Nanobody edits against a Mailhella sulfur relay protein

The site on this target, a TusE/DsrC/DsvC family sulfur relay protein from Mailhella, poses a mixed chemical problem. Positively charged side chains, hydrophobic patches and exposed backbone lie close together, and a binder must accommodate them all. Every structure and outcome below is computed, and none has been measured.

Target sequence (possibly one domain of the protein): MAEVSYEGKTFEVDEDGFLLRFDDWCPEWLDYVKESEGIAELSDDHKKVIDFLQDYYKKNGIAPMVRIMTKNTGYKLKDIYALFPSGPGKGACKMAGLPKPTGCV

Starting nanobody: EVQLVESGGGLVQPGGSLRLSCAASGRTSSIYYMGWFRQAPGQEREFVALIDWDTGDPDYSDSAKGRFTISRDNAKNTVYLQMNSLKPEDTGVYFCAAIDINSNDPHYWGQGTQVTVSS

A model of the two together, with the target as the first chain:
């Protein structure tokens, strides 16, 4: 679809900027999305959400639904938007390297 | 599938109040959250408030907390935003949004209603 270059690495992305393959996720991808979201530094709270998302995806092959995300992380939806301004999908799931869910925009 | 229709925007002086309404129609049984985002000119849409459709638990952005109240009427598939103590920085287009069972981000959006706060 498209490509993004960041600090000497090139990533294949979909039309909305999601990583095409989870296996391409790396620290440079994390830094790229962090900067595009305007996040100065990733906190432990950010990392907790990202780790949960990646673990869930590895086990289930799909991104968790938002209620699963909030229930299992203990964060409310407002906290997710505070941590990831673009929201649970375009913010958190994208930063975690999850592919865009089928049937989503 | 799901249509969202906002109403209640307008021009108001600082310190004033407005009440927005958003009625949902169509296949509304899959809605998890419903609420409001806003967009000032030249800015991206930002979260204002969302309400859990099943529990009624509200979530507010820091800028809305204490001044805005989101509520729902499940019988009418309608969500309301009571905006008090309005400030010029609240000016923007307010969009109703719904998050359904199949997505993590708002999938359904209304047309937007203009809120202008100026003296």
């Amino acid at each position: 679809m498209a490509e993004v270059s960041y600090e000497g690495k090139t990533f294949e992305v979909d039309e909305d900027g999601f990583l095409l393959r989870f296996d391409d996720w790396c620290p440079e991808w994390l830094d790229y999305v962090k900067e595009s979201e305007g996040i100065a530094e990733l906190s432990d709270d950010h990392k907790k959400v990202i780790d949960f998302l990646q673990d869930y995806y590895k086990k289930n092959g799909i991104a968790p639904m938002v209620r699963i995300m909030t229930k299992n992380t203990g964060y409310k939806l407002k906290d997710i938007y505070a941590l990831f301004p673009s929201g649970p999908g375009k913010g958190a799931c994208k930063m975690a390297g999850l592919p865009k869910p089928t049937g989503c925009v | 599938e799901v249509q969202l229709v906002e109403s209640g925007g307008g021009l108001v002086q600082p310190g004033g109040s407005l009440r927005l309404s958003c009625a949902a129609s169509g296949r509304t049984s899959s809605i998890y959250y419903m609420g409001w985002f806003r967009q000032a000119p030249g800015q991206e849409r930002e979260f204002v408030a969302l309400i859990d459709w099943d529990t009624g638990d509200p979530d507010y952005s820091d800028s809305a907390k204490g001044r805005f109240t989101i509520s729902r009427d499940n019988a009418k598939n309608t969500v309301y935003l009571q905006m008090n103590s309005l400030k010029p920085e609240d000016t923007g287009v307010y969009f109703c949004a719904a998050i359904d069972i199949n997505s993590n981000d708002p999938h359904y959006w209304g047309q937007g209603t203009q809120v202008t706060v100026s003296s």

Numbering is sequential along each chain and follows no antibody scheme. All edits are in the binder, and each variant is built on and compared with the baseline, the best design up to that point.

1. N102D+N104F changes CDR3. Binder Asn102 grazes target Met65 and Cys104, while binder Asn104 hydrogen-bonds to the backbone of target Pro64 and Val66 and touches Met65, Val66 and Pro88. The pair is predicted to be deleterious. No reliable binding mode emerges; phenylalanine cannot make those side-chain hydrogen bonds and may be too bulky, though neither edit is isolated.

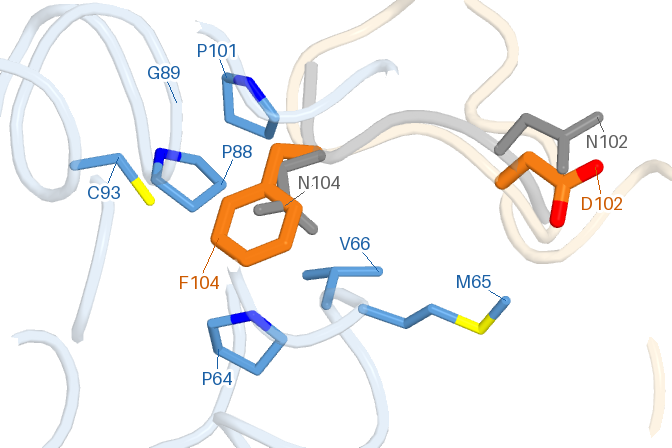
N102D+N104F near target Pro64, Met65, Val66 and Pro88, with old side chains in gray, new ones in orange and target residues in blue. The close-ups each come from a single predicted structure, whose polar contacts are dashed; the description keeps to bonds found in a majority of the models.

2. Y33G+D54K replaces a CDR1 tyrosine lying against target Val66 and Leu77 and a CDR2 aspartate salt-bridged to target Arg67. This variant is expected to reduce affinity sharply. Its placement is uncertain, plausibly because hydrophobic contact is removed while a positive charge is set beside the arginine.

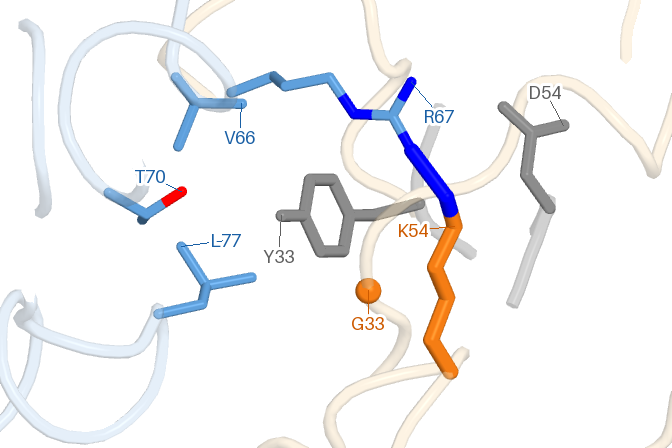
Y33G+D54K with target Val66, Arg67, Thr70 and Leu77.

3. D54E lengthens the acid that pairs with target Arg67. The edit is predicted to be neutral and is not kept. Glutamate retains the salt bridge, suggesting that this contact tolerates extra reach.

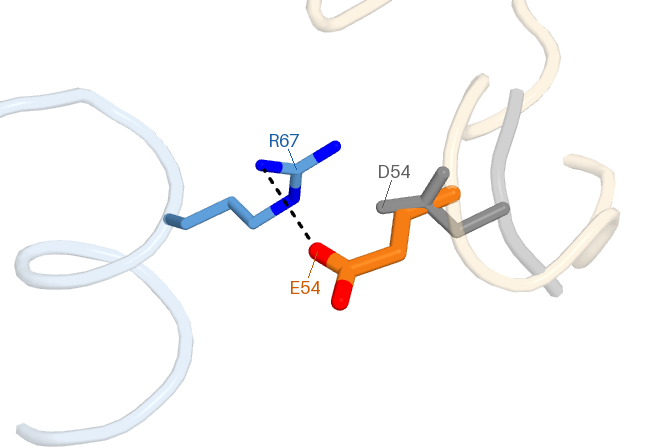
D54E beside target Arg67.

4. M34V alters a CDR1 residue with no persistent target contact. It is expected to enhance affinity and joins the baseline. Valine also stays off the target, but binder Asp59 gains hydrogen bonds to the backbone of target Leu77 and Lys78, and binder Ile99 reaches target Val66. Binder Asn104 loses its bond to that valine. The benefit is presumably indirect, through the seating of the loops.

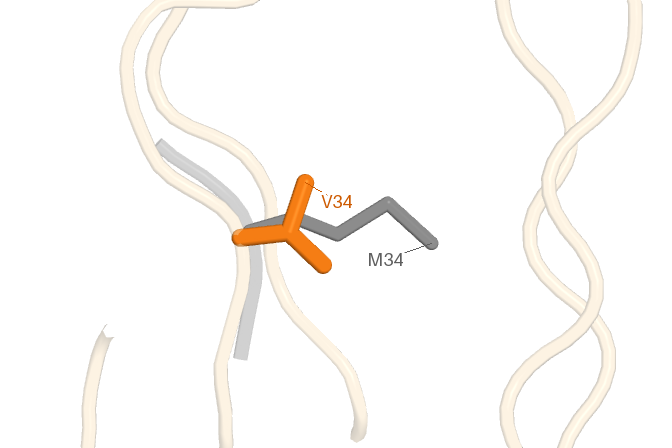
M34V, with no target residue close enough to be drawn.

5. H107F replaces a CDR3 histidine resting against target Cys104. The change is expected to hurt badly, and the complex can no longer be modelled with confidence. Histidine's polar ring may support the loop, but its modest contact does not explain so large an effect.

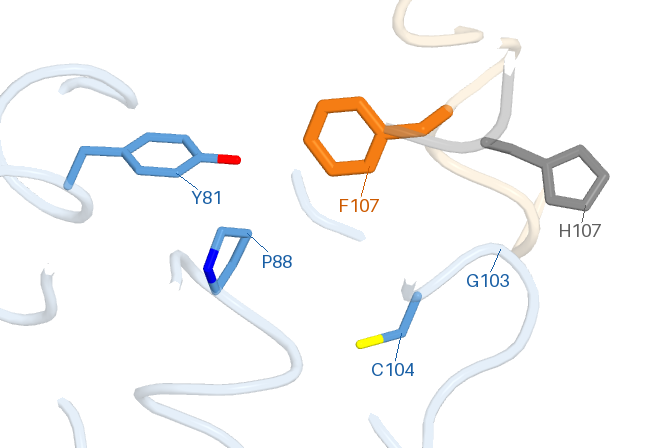
H107F with target Tyr81, Pro88, Gly103 and Cys104.

6. S103G+N104M edits adjacent CDR3 residues. Binder Ser103 shares a backbone hydrogen bond with target Val66; binder Asn104 bonds to the backbone of target Pro64 and touches Met65, Val66, Pro88 and Pro101. The combination is predicted to be beneficial and is carried forward. Glycine keeps the backbone bond, while methionine trades its predecessor's hydrogen bond for nonpolar contact with target Pro64, Val66, Met69, Pro88, Cys93 and Pro101. Elsewhere, binder Tyr32 and Asp52 lose polar links to target Arg67. Better pocket filling or a more accommodating turn could account for the gain.

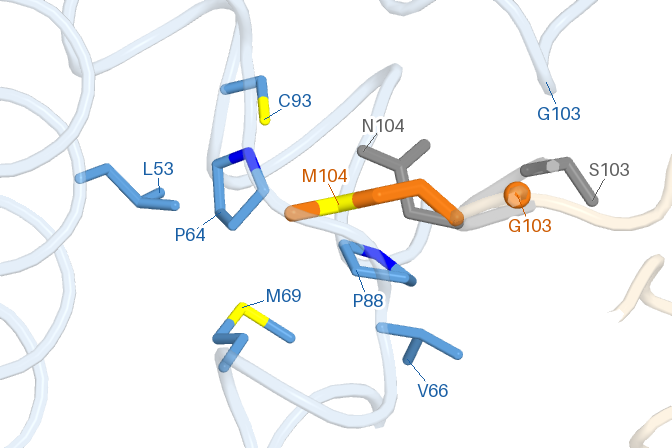
S103G+N104M with target Pro64, Val66, Met69, Pro88 and Cys93.

7. D105T removes a CDR3 aspartate that lies against target Gly89 and hydrogen-bonds to the backbone of Gly89 and Lys90. The edit is predicted to be strongly deleterious. Threonine only brushes the glycine and loses the bonds. These target residues sit at the start of a helix, where exposed amide groups likely favor a carboxylate.

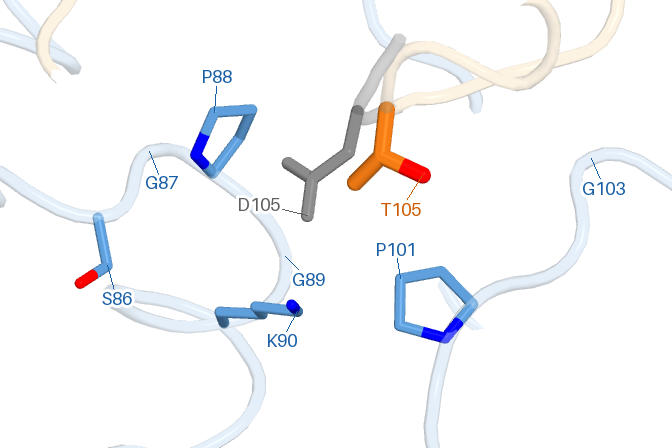
D105T near target Pro88, Gly89 and Lys90.

8. N102I+P106R replaces binder Asn102, now against target Met65, and binder Pro106, in slight contact with target Tyr81. Together they are expected to reduce affinity greatly. No dependable pose is found. Losing proline may loosen CDR3, although the isoleucine could also be responsible.

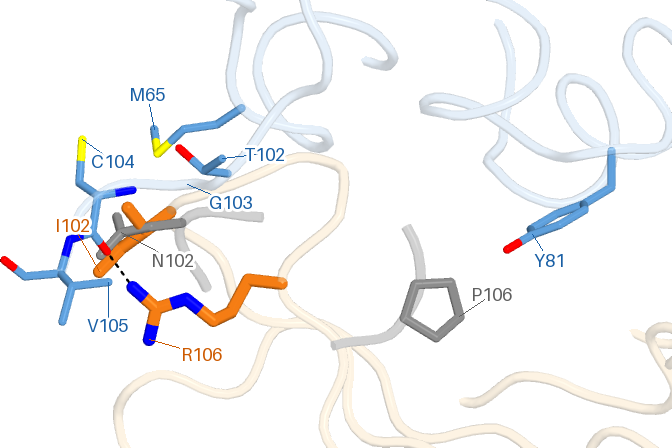
N102I+P106R with target Met65, Tyr81 and Cys104.

9. Y32R+D105P exchanges a CDR1 tyrosine touching target Val66 and Arg67, along with the aspartate bonded to target Gly89 and Lys90. The pair is expected to hurt severely and leaves the binding mode unresolved. Proline lacks the carboxylate and the new arginine may repel the target's, so either could contribute.

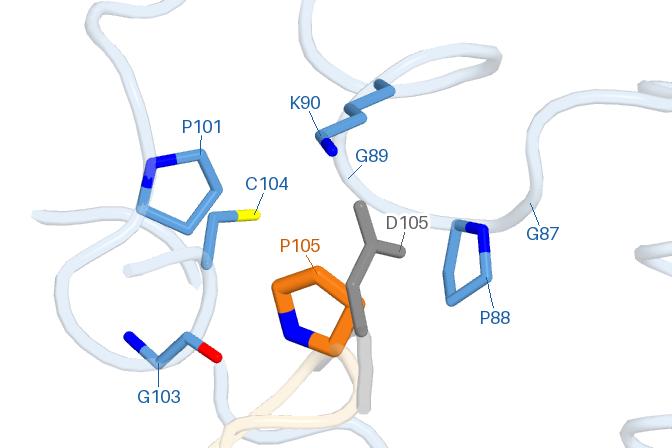
D105P, with the variant laid onto the earlier design's pose, near target Pro88, Gly89 and Lys90.

10. D59S replaces a CDR2 aspartate that forms a salt bridge with target Lys76 and touches Lys78. It is expected to reduce affinity. Serine keeps only the contact with target Lys78, and the lost charge pairing is a likely cost.

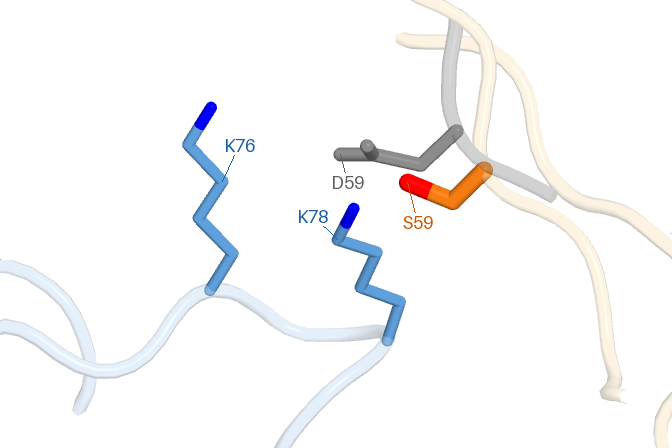
D59S beside target Lys76 and Lys78.

11. D105E extends the acid bonded to the backbone of target Gly89 and Lys90. The longer side chain is predicted to be deleterious. It still touches the glycine but bonds only to the lysine backbone. The loss is milder than with threonine, suggesting that charge helps but length also matters.

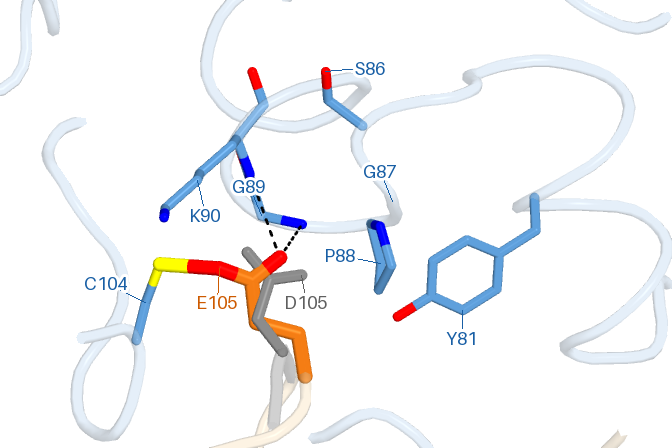
D105E near target Gly87, Pro88, Gly89 and Lys90.

12. D105Q puts an amide in place of that same aspartate at target Gly89 and Lys90. This edit is expected to hurt considerably. Yet glutamine bonds to the backbone of target Ser86, Gly89 and Lys90 and touches Gly87 as well. Extra contacts apparently cannot substitute for a short, negatively charged group.

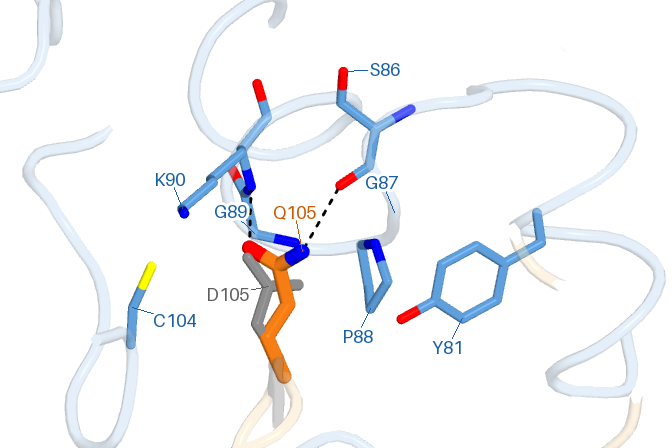
D105Q with target Ser86, Gly87, Gly89 and Lys90.

13. Y33M+D105Y changes the tyrosine against target Leu77 and the aspartate at target Gly89 and Lys90. The variant is predicted to be highly deleterious. Methionine preserves the leucine contact, whereas the new tyrosine lies against target Pro101 and Cys104 with no bonds to the helix. Losing the aspartate could suffice, so methionine's effect is unknown.

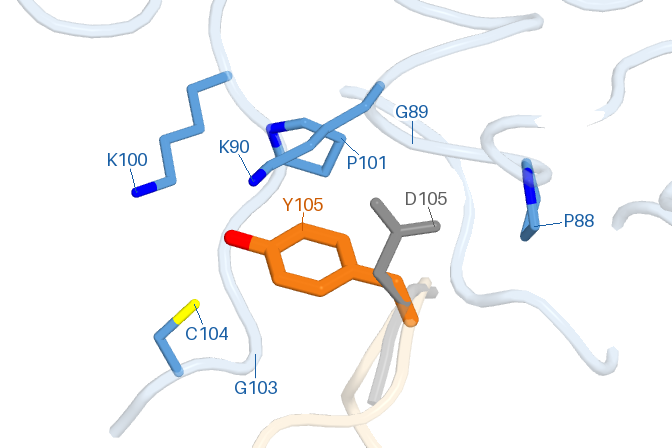
D105Y with target Gly89, Lys90, Pro101 and Cys104.

14. M104F+P106G replaces the methionine in the target pocket around Pro64, Met69 and Pro88, and the proline grazing target Tyr81. Affinity is expected to be much reduced. As in the earlier phenylalanine variant, no trustworthy pose results. The ring may not fit, or glycine may make the loop too flexible.

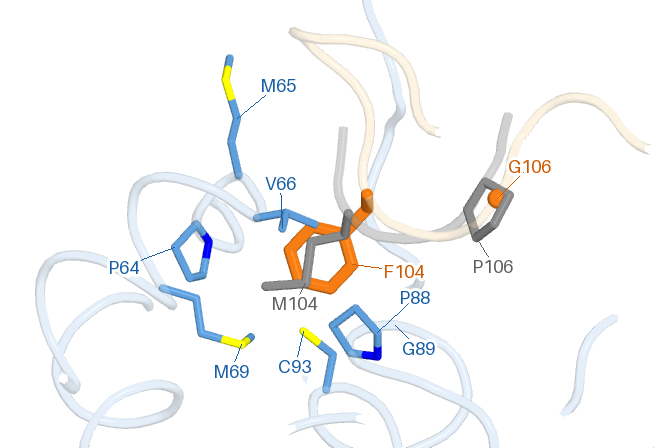
M104F+P106G with target Pro64, Val66, Met69, Pro88 and Cys93.

15. M104T shortens the side chain lying among target Pro64, Val66, Met69, Pro88, Cys93 and Pro101. It is expected to help and becomes part of the baseline. Threonine restores the hydrogen bond to the backbone of target Pro64 while touching Pro88 and Pro101, and binder Ile101 gains a backbone bond to target Arg67. A compact residue with both hydroxyl and methyl groups seems to suit the pocket better than deeper filling does.

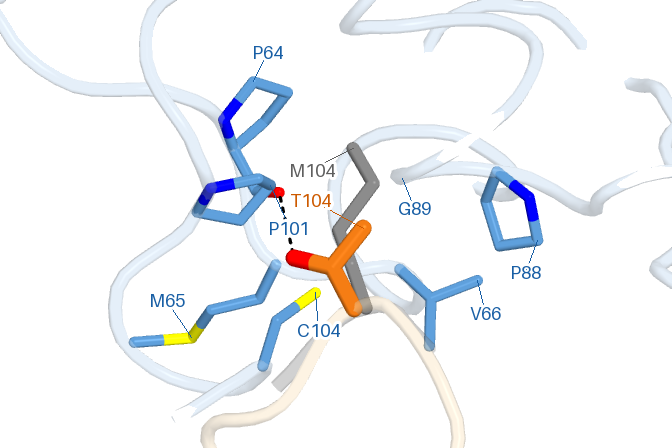
M104T with target Pro64, Val66, Pro88 and Pro101.

16. D59W replaces the aspartate paired with target Lys76 and touching Lys78. The substitution is predicted to be strongly deleterious. Tryptophan spreads across target Lys76, Leu77 and Lys78 without a salt bridge, suggesting that bulk cannot replace polar interactions here.

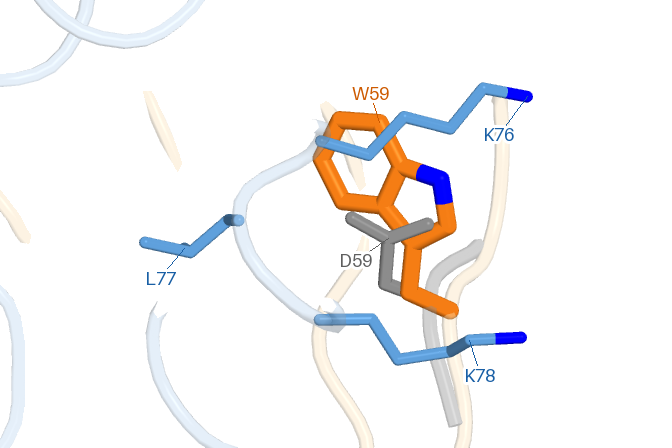
W59 replacing aspartate (D59W) beside target Lys76, Leu77 and Lys78.

17. Y32E+P106G changes the tyrosine against target Val66 and Arg67 and the proline at the edge of target Tyr81. These edits are expected to hurt substantially. Glutamate gains a salt bridge and a backbone hydrogen bond with target Arg67, but glycine loses contact and the binder shifts. Binder Ile101, Asn102 and Thr104 lose links to target Arg67, Met65 and Pro64, respectively. Disrupted CDR3 contacts probably outweigh the new ones, though neither edit can be singled out.

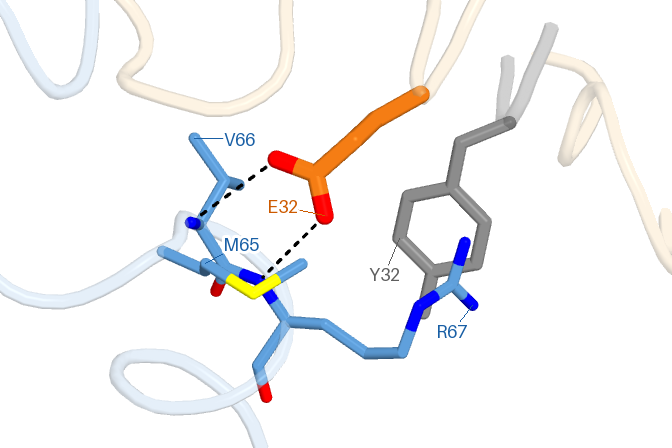
Y32E with target Met65, Val66 and Arg67.

18. L50G+D100R removes a CDR2 leucine touching target Leu77 and reverses the charge of a CDR3 residue with no stable target contact. The pair is expected to enhance affinity and is retained. Glycine makes no lasting contact and arginine merely skims target Thr102, while binder Asp59 and Ile99 gain contact with target Lys76 and Val66, respectively. The binder may settle more closely, but the contacts do not clearly explain the gain or assign it to either edit.

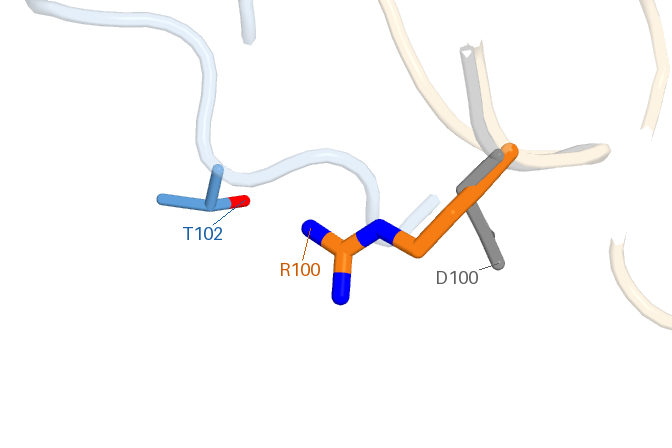
D100R near target Thr102.

19. Y32D+D59Q replaces the tyrosine against target Val66 and Arg67, and the aspartate now salt-bridged to target Lys76 and bonded to the Lys78 backbone. The combination is predicted to be neutral, so the baseline stands. Glutamine loses the salt bridge but bonds to the backbone of target Leu77 and Lys78. The new aspartate and binder Asp52 pair with target Arg67, which loses its bond to binder Ile101. Gains and losses may cancel.

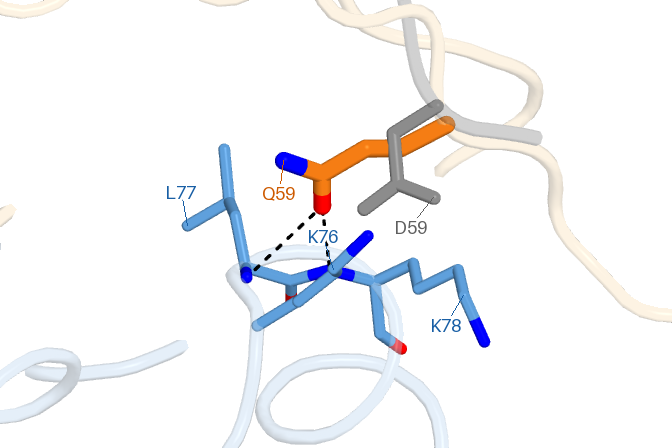
D59Q with target Lys76, Leu77 and Lys78.

The best design is variant 18, which carries M34V+L50G+D100R+S103G+N104T. It has a confidently modelled interface and is expected to enhance affinity greatly over the starting nanobody.

Final sequence: EVQLVESGGGLVQPGGSLRLSCAASGRTSSIYYVGWFRQAPGQEREFVAGIDWDTGDPDYSDSAKGRFTISRDNAKNTVYLQMNSLKPEDTGVYFCAAIRINGTDPHYWGQGTQVTVSS

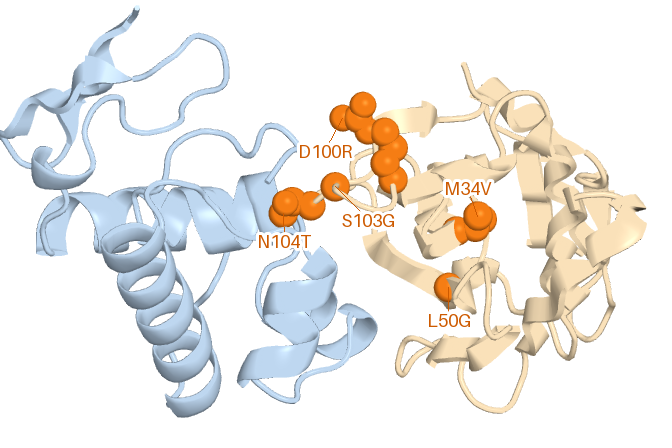
The final complex, with the target in pale blue, the binder in pale orange and side chains that differ from the start as orange spheres.

The predictions favor a CDR3 that engages the target's backbone. Binder position 105 needs aspartate facing target Gly89 and Lys90, and even glutamate falls short. Position 104 does best with threonine, bonded to target Pro64 and touching Pro88 and Pro101, while the backbones of binder Ile101 and Gly103 hold target Arg67 and Val66. Binder position 59 favors aspartate beside target Lys76 and Lys78; glutamine is tolerated in combination with Y32D. Binder Tyr32, Tyr33 and Ile99 cover the patch formed by target Val66, Arg67 and Leu77, and framework Phe37 and Phe47 meet target Tyr81. Valine is favored at binder position 34, away from the target, as is the pairing of Gly50 with Arg100.

The predictions argue against serine or tryptophan at binder position 59 and against replacing binder His107 with phenylalanine. Phenylalanine at 104, loss of binder Pro106 and positive charges facing target Arg67 also look unfavorable, although each appears only alongside another edit.